# A minibinder against a tail fiber assembly protein, residue by residue

A tryptophan sits at the end of a run of valines and isoleucine on one strand of our target, a tail fiber assembly protein from Enterobacteriaceae. Just beyond it lies a loop bearing acidic side chains and a phenylalanine. This is the surface our 93-residue minibinder faces. All structures and effects on binding here are computed, not measured.

Target sequence: MNASYAVIENGMVVNVIVWDGEAEFTVPDNQQLIDISDISEHPGIGWGYSDGVFTAPLPPERSHDELVADAEQKKQSLIDAAMANISVIQLKLQAGRKLTQEETTRLNVVLDYIEAVTATDTSIAPDIEWPDEPCFAE

Starting binder: SKKRKYELAVRKYFEELLKNYDDDSPVFINVILRFYDKDGEEQYLHAEGIEAKKKFSAKELEKLSDRLSEFLIKDFGVKEENIKSVTLVQILQ

In the starting model, the binder's fourth strand lies along that target strand, with a main-chain hydrogen bond joining binder Leu88 to target Val18. Binder Thr87 rests against the target's tryptophan, Trp19, while the binder's second helix covers target Val16, Ile17 and His42. Each step modifies the running best, and only improvements are carried forward.

## Step 1: His46 to Pro

Changing binder His46 to Pro is predicted to boost binding. Neither residue, on the second strand, keeps up a contact with the target. Elsewhere, binder Ile32 settles against target Ala23, and binder Glu62 loses its packing against target Ser4. Proline restricts the backbone and might subtly reshape the sheet, but the contacts give no direct explanation. Pro46 joins the running best.

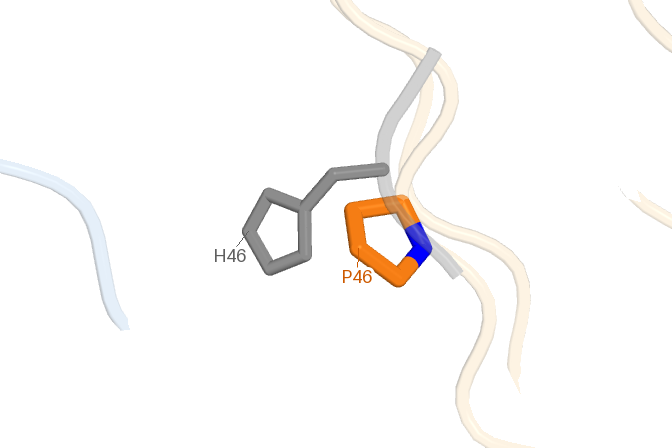
Binder His46 to Pro, with the old side chain gray and the new one orange; target residues, blue in other close-ups, are too distant to draw. In every panel, a dashed line is a polar contact in that particular model; the text goes by what most predictions agree on, which may be fewer bonds.

## Step 2: Glu62 to Arg

Substituting Arg for Glu62, on the binder's second helix, is predicted to diminish binding. The glutamate hydrogen-bonds to target Ser4, whereas arginine reaches the backbone of target Asn2. Binder Leu88 also gains packing against target Val18, but these contacts apparently do not make up for placing a longer, positively charged side chain here.

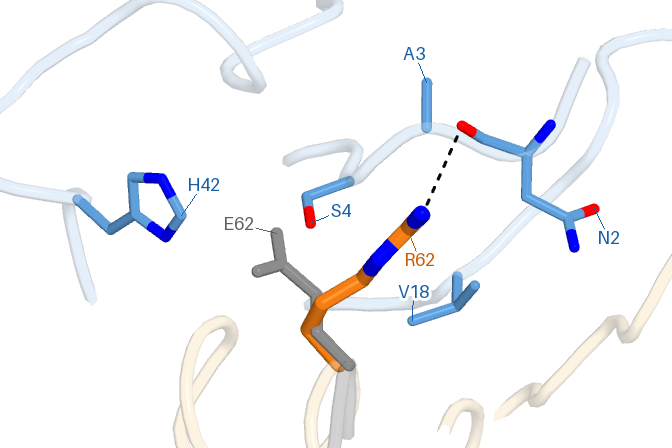
Binder Glu62 to Arg, with target Asn2, Ala3, Ser4, Val18 and His42.

## Step 3: Lys55 to Leu and Glu62 to Trp

Together, Lys55 to Leu and Glu62 to Trp in the binder are predicted to be damaging. In the running best, the loop residue Lys55 only grazes target Ile45, and Glu62 bonds to target Ser4. The variant cannot be placed reliably on the target, so its contacts are unknown. A bulky indole may be hard to accommodate, though either substitution could be responsible.

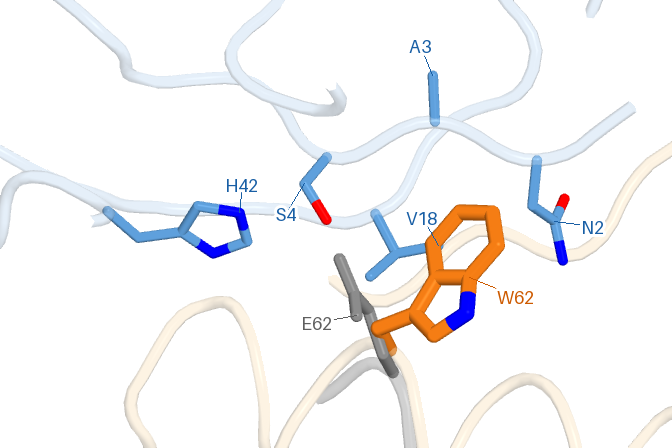
Binder Glu62 to Trp, with target Asn2, Ala3, Ser4, Val18 and His42.

## Step 4: Gly49 to Asp and Ser65 to Ala

Changing binder Gly49 to Asp and Ser65 to Ala is predicted to diminish binding sharply. Gly49 lies in a loop with no lasting target contact, and Ser65, on the second helix, just brushes target Asn2 and Val18. Such sparse contacts do not explain the loss, and the variant yields no trustworthy complex to inspect.

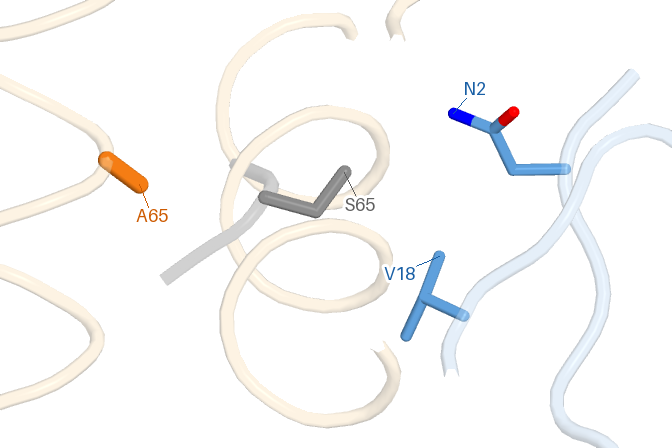
Binder Ser65 to Ala, overlaid on the earlier design's pose, beside target Asn2 and Val18.

## Step 5: Arg34 to Met

On the binder's first strand, Arg34 to Met is predicted to be severely damaging. The arginine forms salt bridges with Asp20 and Glu22 in the target's acidic loop, and with methionine the binder's position becomes uncertain. Methionine keeps much of the length but none of the charge, which suggests that charge pairing is what matters here.

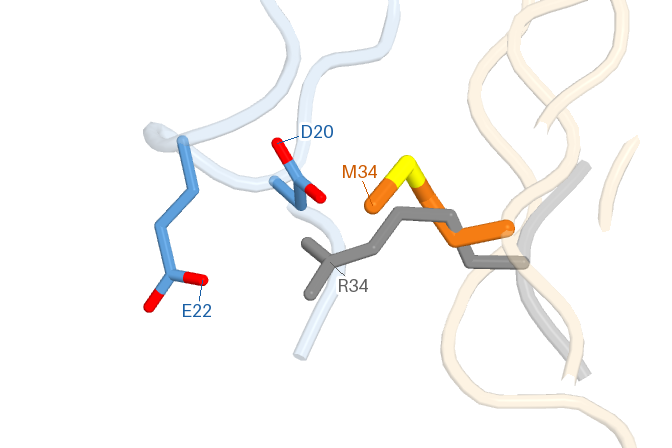
Binder Arg34 to Met, overlaid on the earlier design's pose, with target Asp20 and Glu22.

## Step 6: Phe56 to Trp and Gln90 to Glu

The binder substitutions Phe56 to Trp and Gln90 to Glu are predicted to diminish binding greatly. Phe56 makes only glancing contact with target Val16 from a loop. Gln90, on the fourth strand, hydrogen-bonds to target Asn15 and the backbone of Val16. No dependable arrangement emerges for the variant. Glutamate lacks the hydrogen-bond donor of glutamine's amide, making it a plausible culprit, but the larger ring at position 56 may contribute.

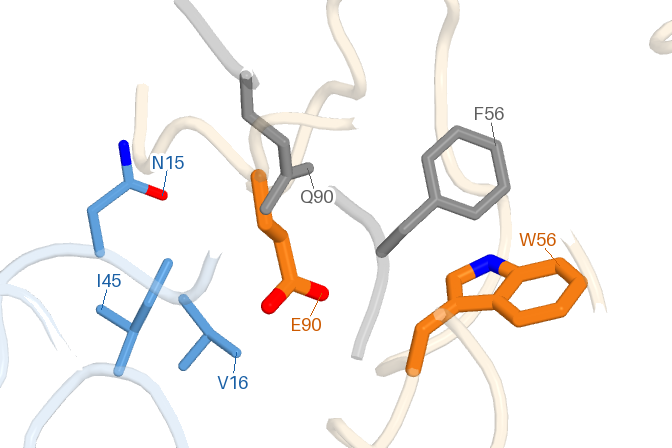
Binder Gln90 to Glu and Phe56 to Trp, with target Asn15, Val16 and Ile45.

## Step 7: Glu62 to Leu

Taking binder Glu62 to Leu is predicted to be highly damaging. Leucine's side chain cannot reproduce the hydrogen bond to target Ser4, and the modelled binder finds no convincing placement. The cause could be the missing bond, an awkward fit for the branched side chain, or both.

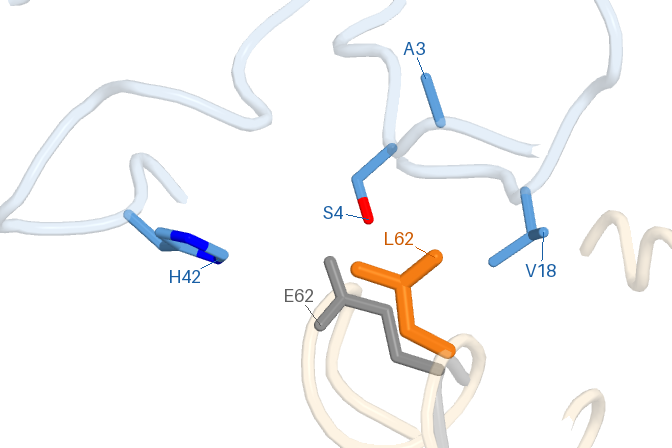
Binder Glu62 to Leu, overlaid on the earlier design's pose, with target Ala3, Ser4, Val18 and His42.

## Step 8: Ser65 to Thr

Binding is predicted to diminish when binder Ser65 becomes Thr. Where serine skims target Asn2 and Val18, threonine packs against Val18, and binder Leu61 now does too. More contact need not mean a better interface. Threonine's β-branch is less comfortable in a helix, which may offset the extra packing.

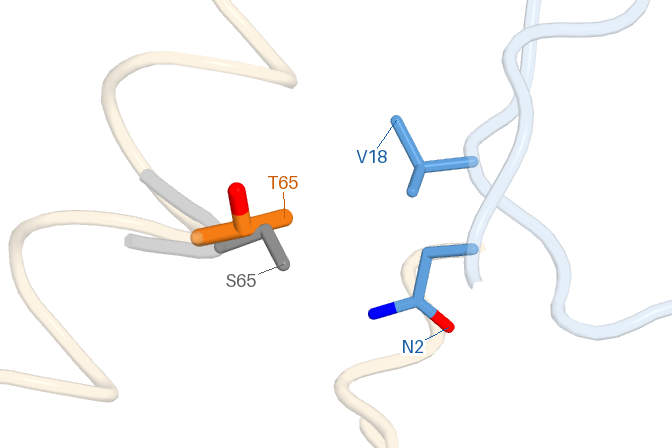
Binder Ser65 to Thr, beside target Asn2 and Val18.

## Step 9: Gly49 to Glu

Binder Gly49 to Glu is predicted to be damaging. The glycine has no persistent target contact to lose, yet the variant's placement is unreliable. Both variants with an acid here fare worse, so perhaps the loop needs glycine's backbone freedom, or added negative charge is unwelcome against an acidic target. The contacts cannot settle this.

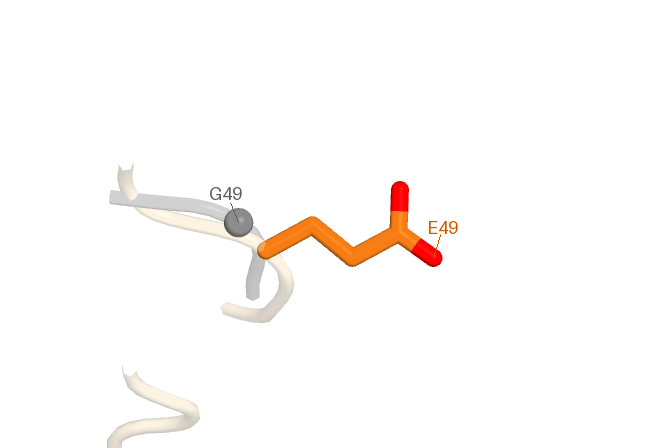
Binder Gly49 to Glu, with no target residue near enough to draw.

## Step 10: Leu61 to Tyr and Ser85 to Thr

Combining Leu61 to Tyr with Ser85 to Thr in the binder is predicted to diminish binding steeply. Leu61 reaches from the second helix onto target Val16 and Ile17, while Ser85, on the fourth strand, lies against target Asp20 and hydrogen-bonds to it. Both side chains grow and the complex becomes ill defined, but this step cannot separate their effects.

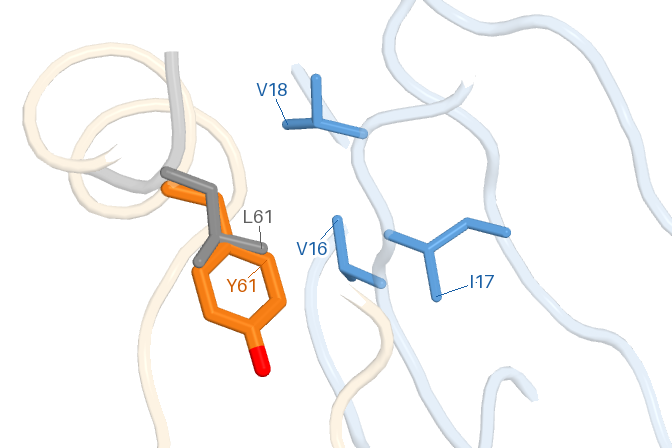
Binder Leu61 to Tyr, with target Val16, Ile17 and Val18.

## Step 11: Val89 to Phe

Replacing binder Val89 with Phe is predicted to do substantial damage. This fourth-strand valine nestles against target Ile17 and Phe25, and the phenylalanine variant has no credible bound position. Since both residues are hydrophobic, shape is the likely problem: a compact, β-branched side chain suits the strand, whereas a ring probably crowds the target.

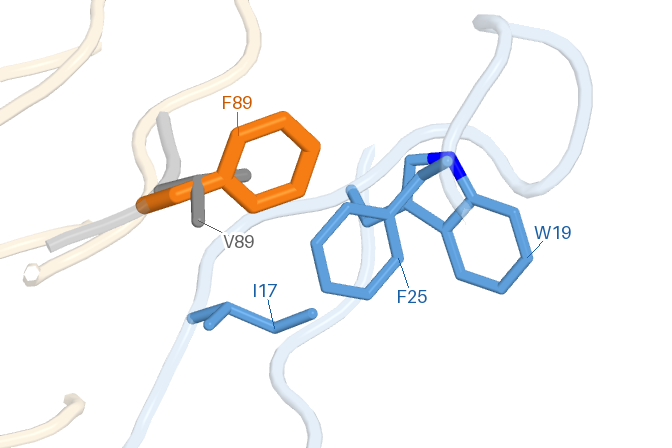
Binder Val89 to Phe, with target Ile17, Trp19 and Phe25.

## Step 12: Leu61 to Tyr

On its own, binder Leu61 to Tyr is predicted to be strongly damaging. Leucine's packing against target Val16 and Ile17 gives way to an uncertain complex, presumably because a large ring with a polar tip fits this aliphatic patch poorly. The tyrosine is therefore enough to account for step 10, and the effect of binder Thr85 remains unknown.

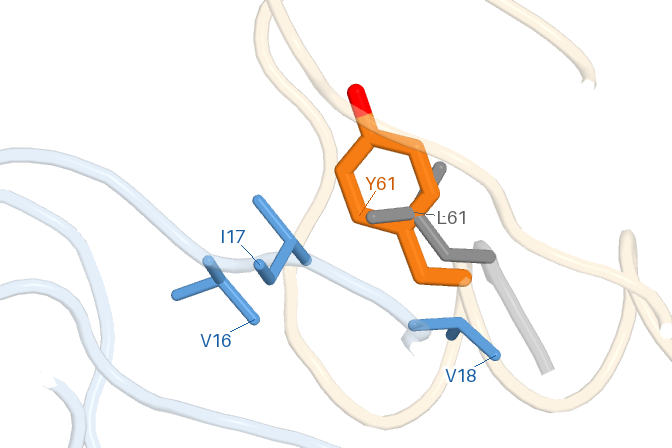
Binder Leu61 to Tyr, beside target Val16, Ile17 and Val18.

## Step 13: Glu62 to Ala and Val86 to Ile

Together, Glu62 to Ala and Val86 to Ile in the binder are predicted to boost binding greatly. Alanine gives up the hydrogen bond to target Ser4 and only lightly touches Ser4 and Val18. Ile86 keeps valine's backbone hydrogen bond to target Asn2.

The new packing and pairing appear elsewhere. Binder Lys84 forms a salt bridge with target Glu22, binder Leu88 packs against target Val18, and binder Arg34 takes over from Ile32 against target Ala23. A small residue at position 62 may let the partners settle together more closely, though neither substitution is tested alone. Both enter the running best.

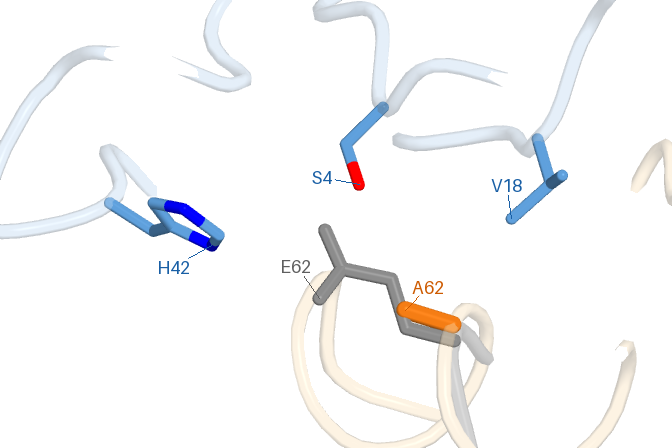
Binder Glu62 to Ala, with target Ser4, Val18 and His42.

## Step 14: Thr87 to Ser and Gln90 to Ala

Changing Thr87 to Ser and Gln90 to Ala, both on the binder's fourth strand, is predicted to be very damaging. Threonine rests on target Trp19, and serine lacks its methyl group. Alanine removes the amide with which Gln90 engages target Asn15 and the Val16 backbone. The variant cannot be positioned with confidence, and either loss could be the reason.

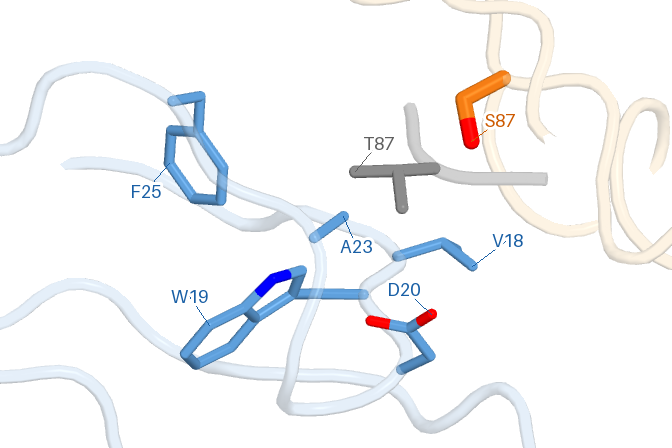
Binder Thr87 to Ser, overlaid on the earlier design's pose, with target Val18, Trp19, Asp20, Ala23 and Phe25.

## Step 15: Ala62 to Met

Binder Ala62 to Met is predicted to diminish binding drastically. In place of alanine's faint contact with target Ser4 and Val18, methionine packs against target Ala3 and Val18. Meanwhile binder Arg34 loses its salt bridges to target Asp20 and Glu22, along with its packing against Ala23. Added bulk on the helix seems to shift the binder, buying local contact at the expense of the acidic loop.

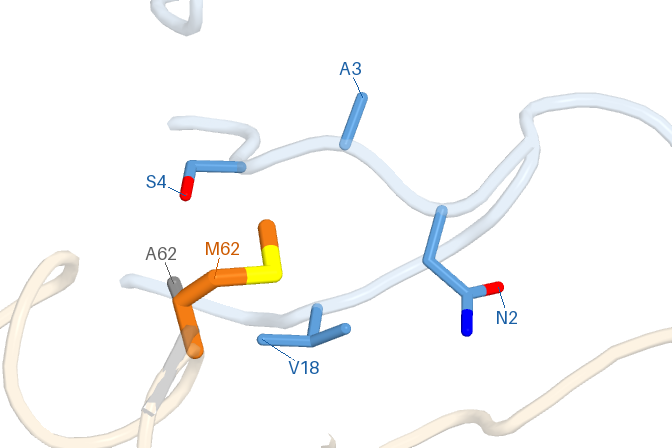
Binder Ala62 to Met, with target Asn2, Ala3, Ser4 and Val18.

## Step 16: Ser85 to Gly

Changing binder Ser85 to Gly is predicted to be advantageous. Serine's hydrogen bond and packing with target Asp20 disappear, leaving glycine in marginal contact with target Asn2 and Asp20. However, binder Thr87 gains a hydrogen bond to the Asp20 backbone, and binder Ile32 returns to target Ala23 as Arg34 leaves it. Target Glu22 loses its salt bridges to binder Arg34 and Lys84, with Arg34 now packing against it instead. Removing the side chain may let the target's loop seat more favorably against the strand. Gly85 is kept.

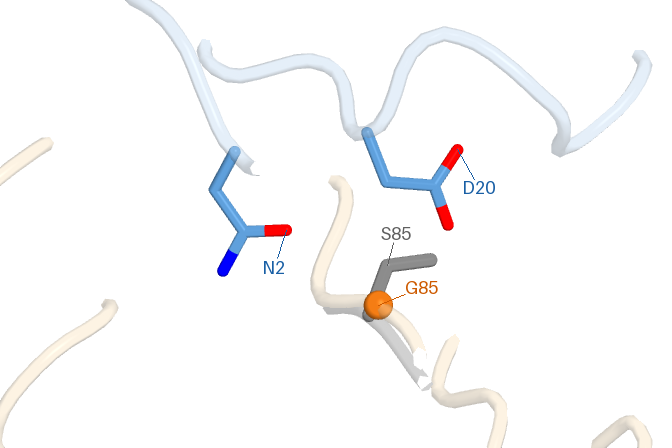
Binder Ser85 to Gly, beside target Asn2 and Asp20.

## The resulting design

The best design overall carries His46 to Pro, Glu62 to Ala, Ser85 to Gly and Val86 to Ile. It is predicted to bind far better than the starting binder, and its interface is modelled with confidence.

Final binder: SKKRKYELAVRKYFEELLKNYDDDSPVFINVILRFYDKDGEEQYLPAEGIEAKKKFSAKELAKLSDRLSEFLIKDFGVKEENIKGITLVQILQ

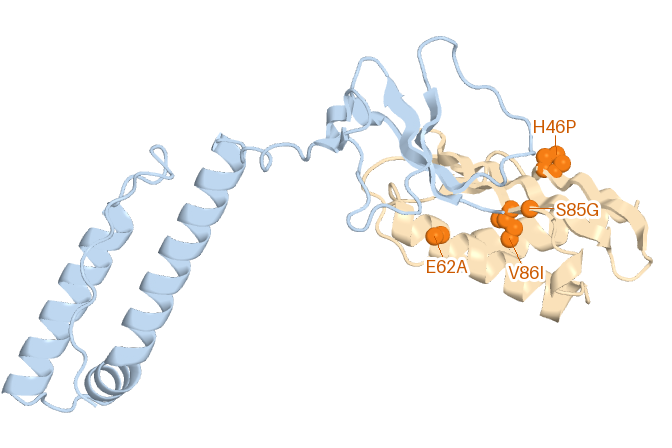
The final complex, with the target pale blue, the binder pale orange and the side chains that differ from the start as orange spheres.

## What this target wants from a binder

The predictions favor a binder strand paired with the target's, held by backbone hydrogen bonds from binder Ile86, Leu88 and Gln90 to target Asn2, Val18 and Asn15, respectively. Its side chains need modest bulk: threonine at 87 against target Trp19 and Phe25, and valine, not phenylalanine, at 89 against target Ile17 and Phe25. An amide at 90 suits target Asn15 and the Val16 backbone, although the evidence for positions 87 and 90 comes only from paired substitutions.

At the acidic loop, the predictions favor a positive side chain at binder position 34, where arginine pairs with target Asp20, and glycine over serine at 85. On the binder's helix, they favor leucine at 61 against target Val16 and Ile17, serine over threonine at 65, and a small alanine at 62, at least alongside Ile86. Away from the interface, binder Pro46 and Gly49 are preferred for reasons the contacts do not reveal.

The changes to avoid in the binder, on these predictions, are large rings at 61 or 89, long or bulky side chains at 62, an acid at 49 and loss of the charge at 34. Extra local packing deserves caution too, especially when it costs the binder its hold on the target's acidic loop.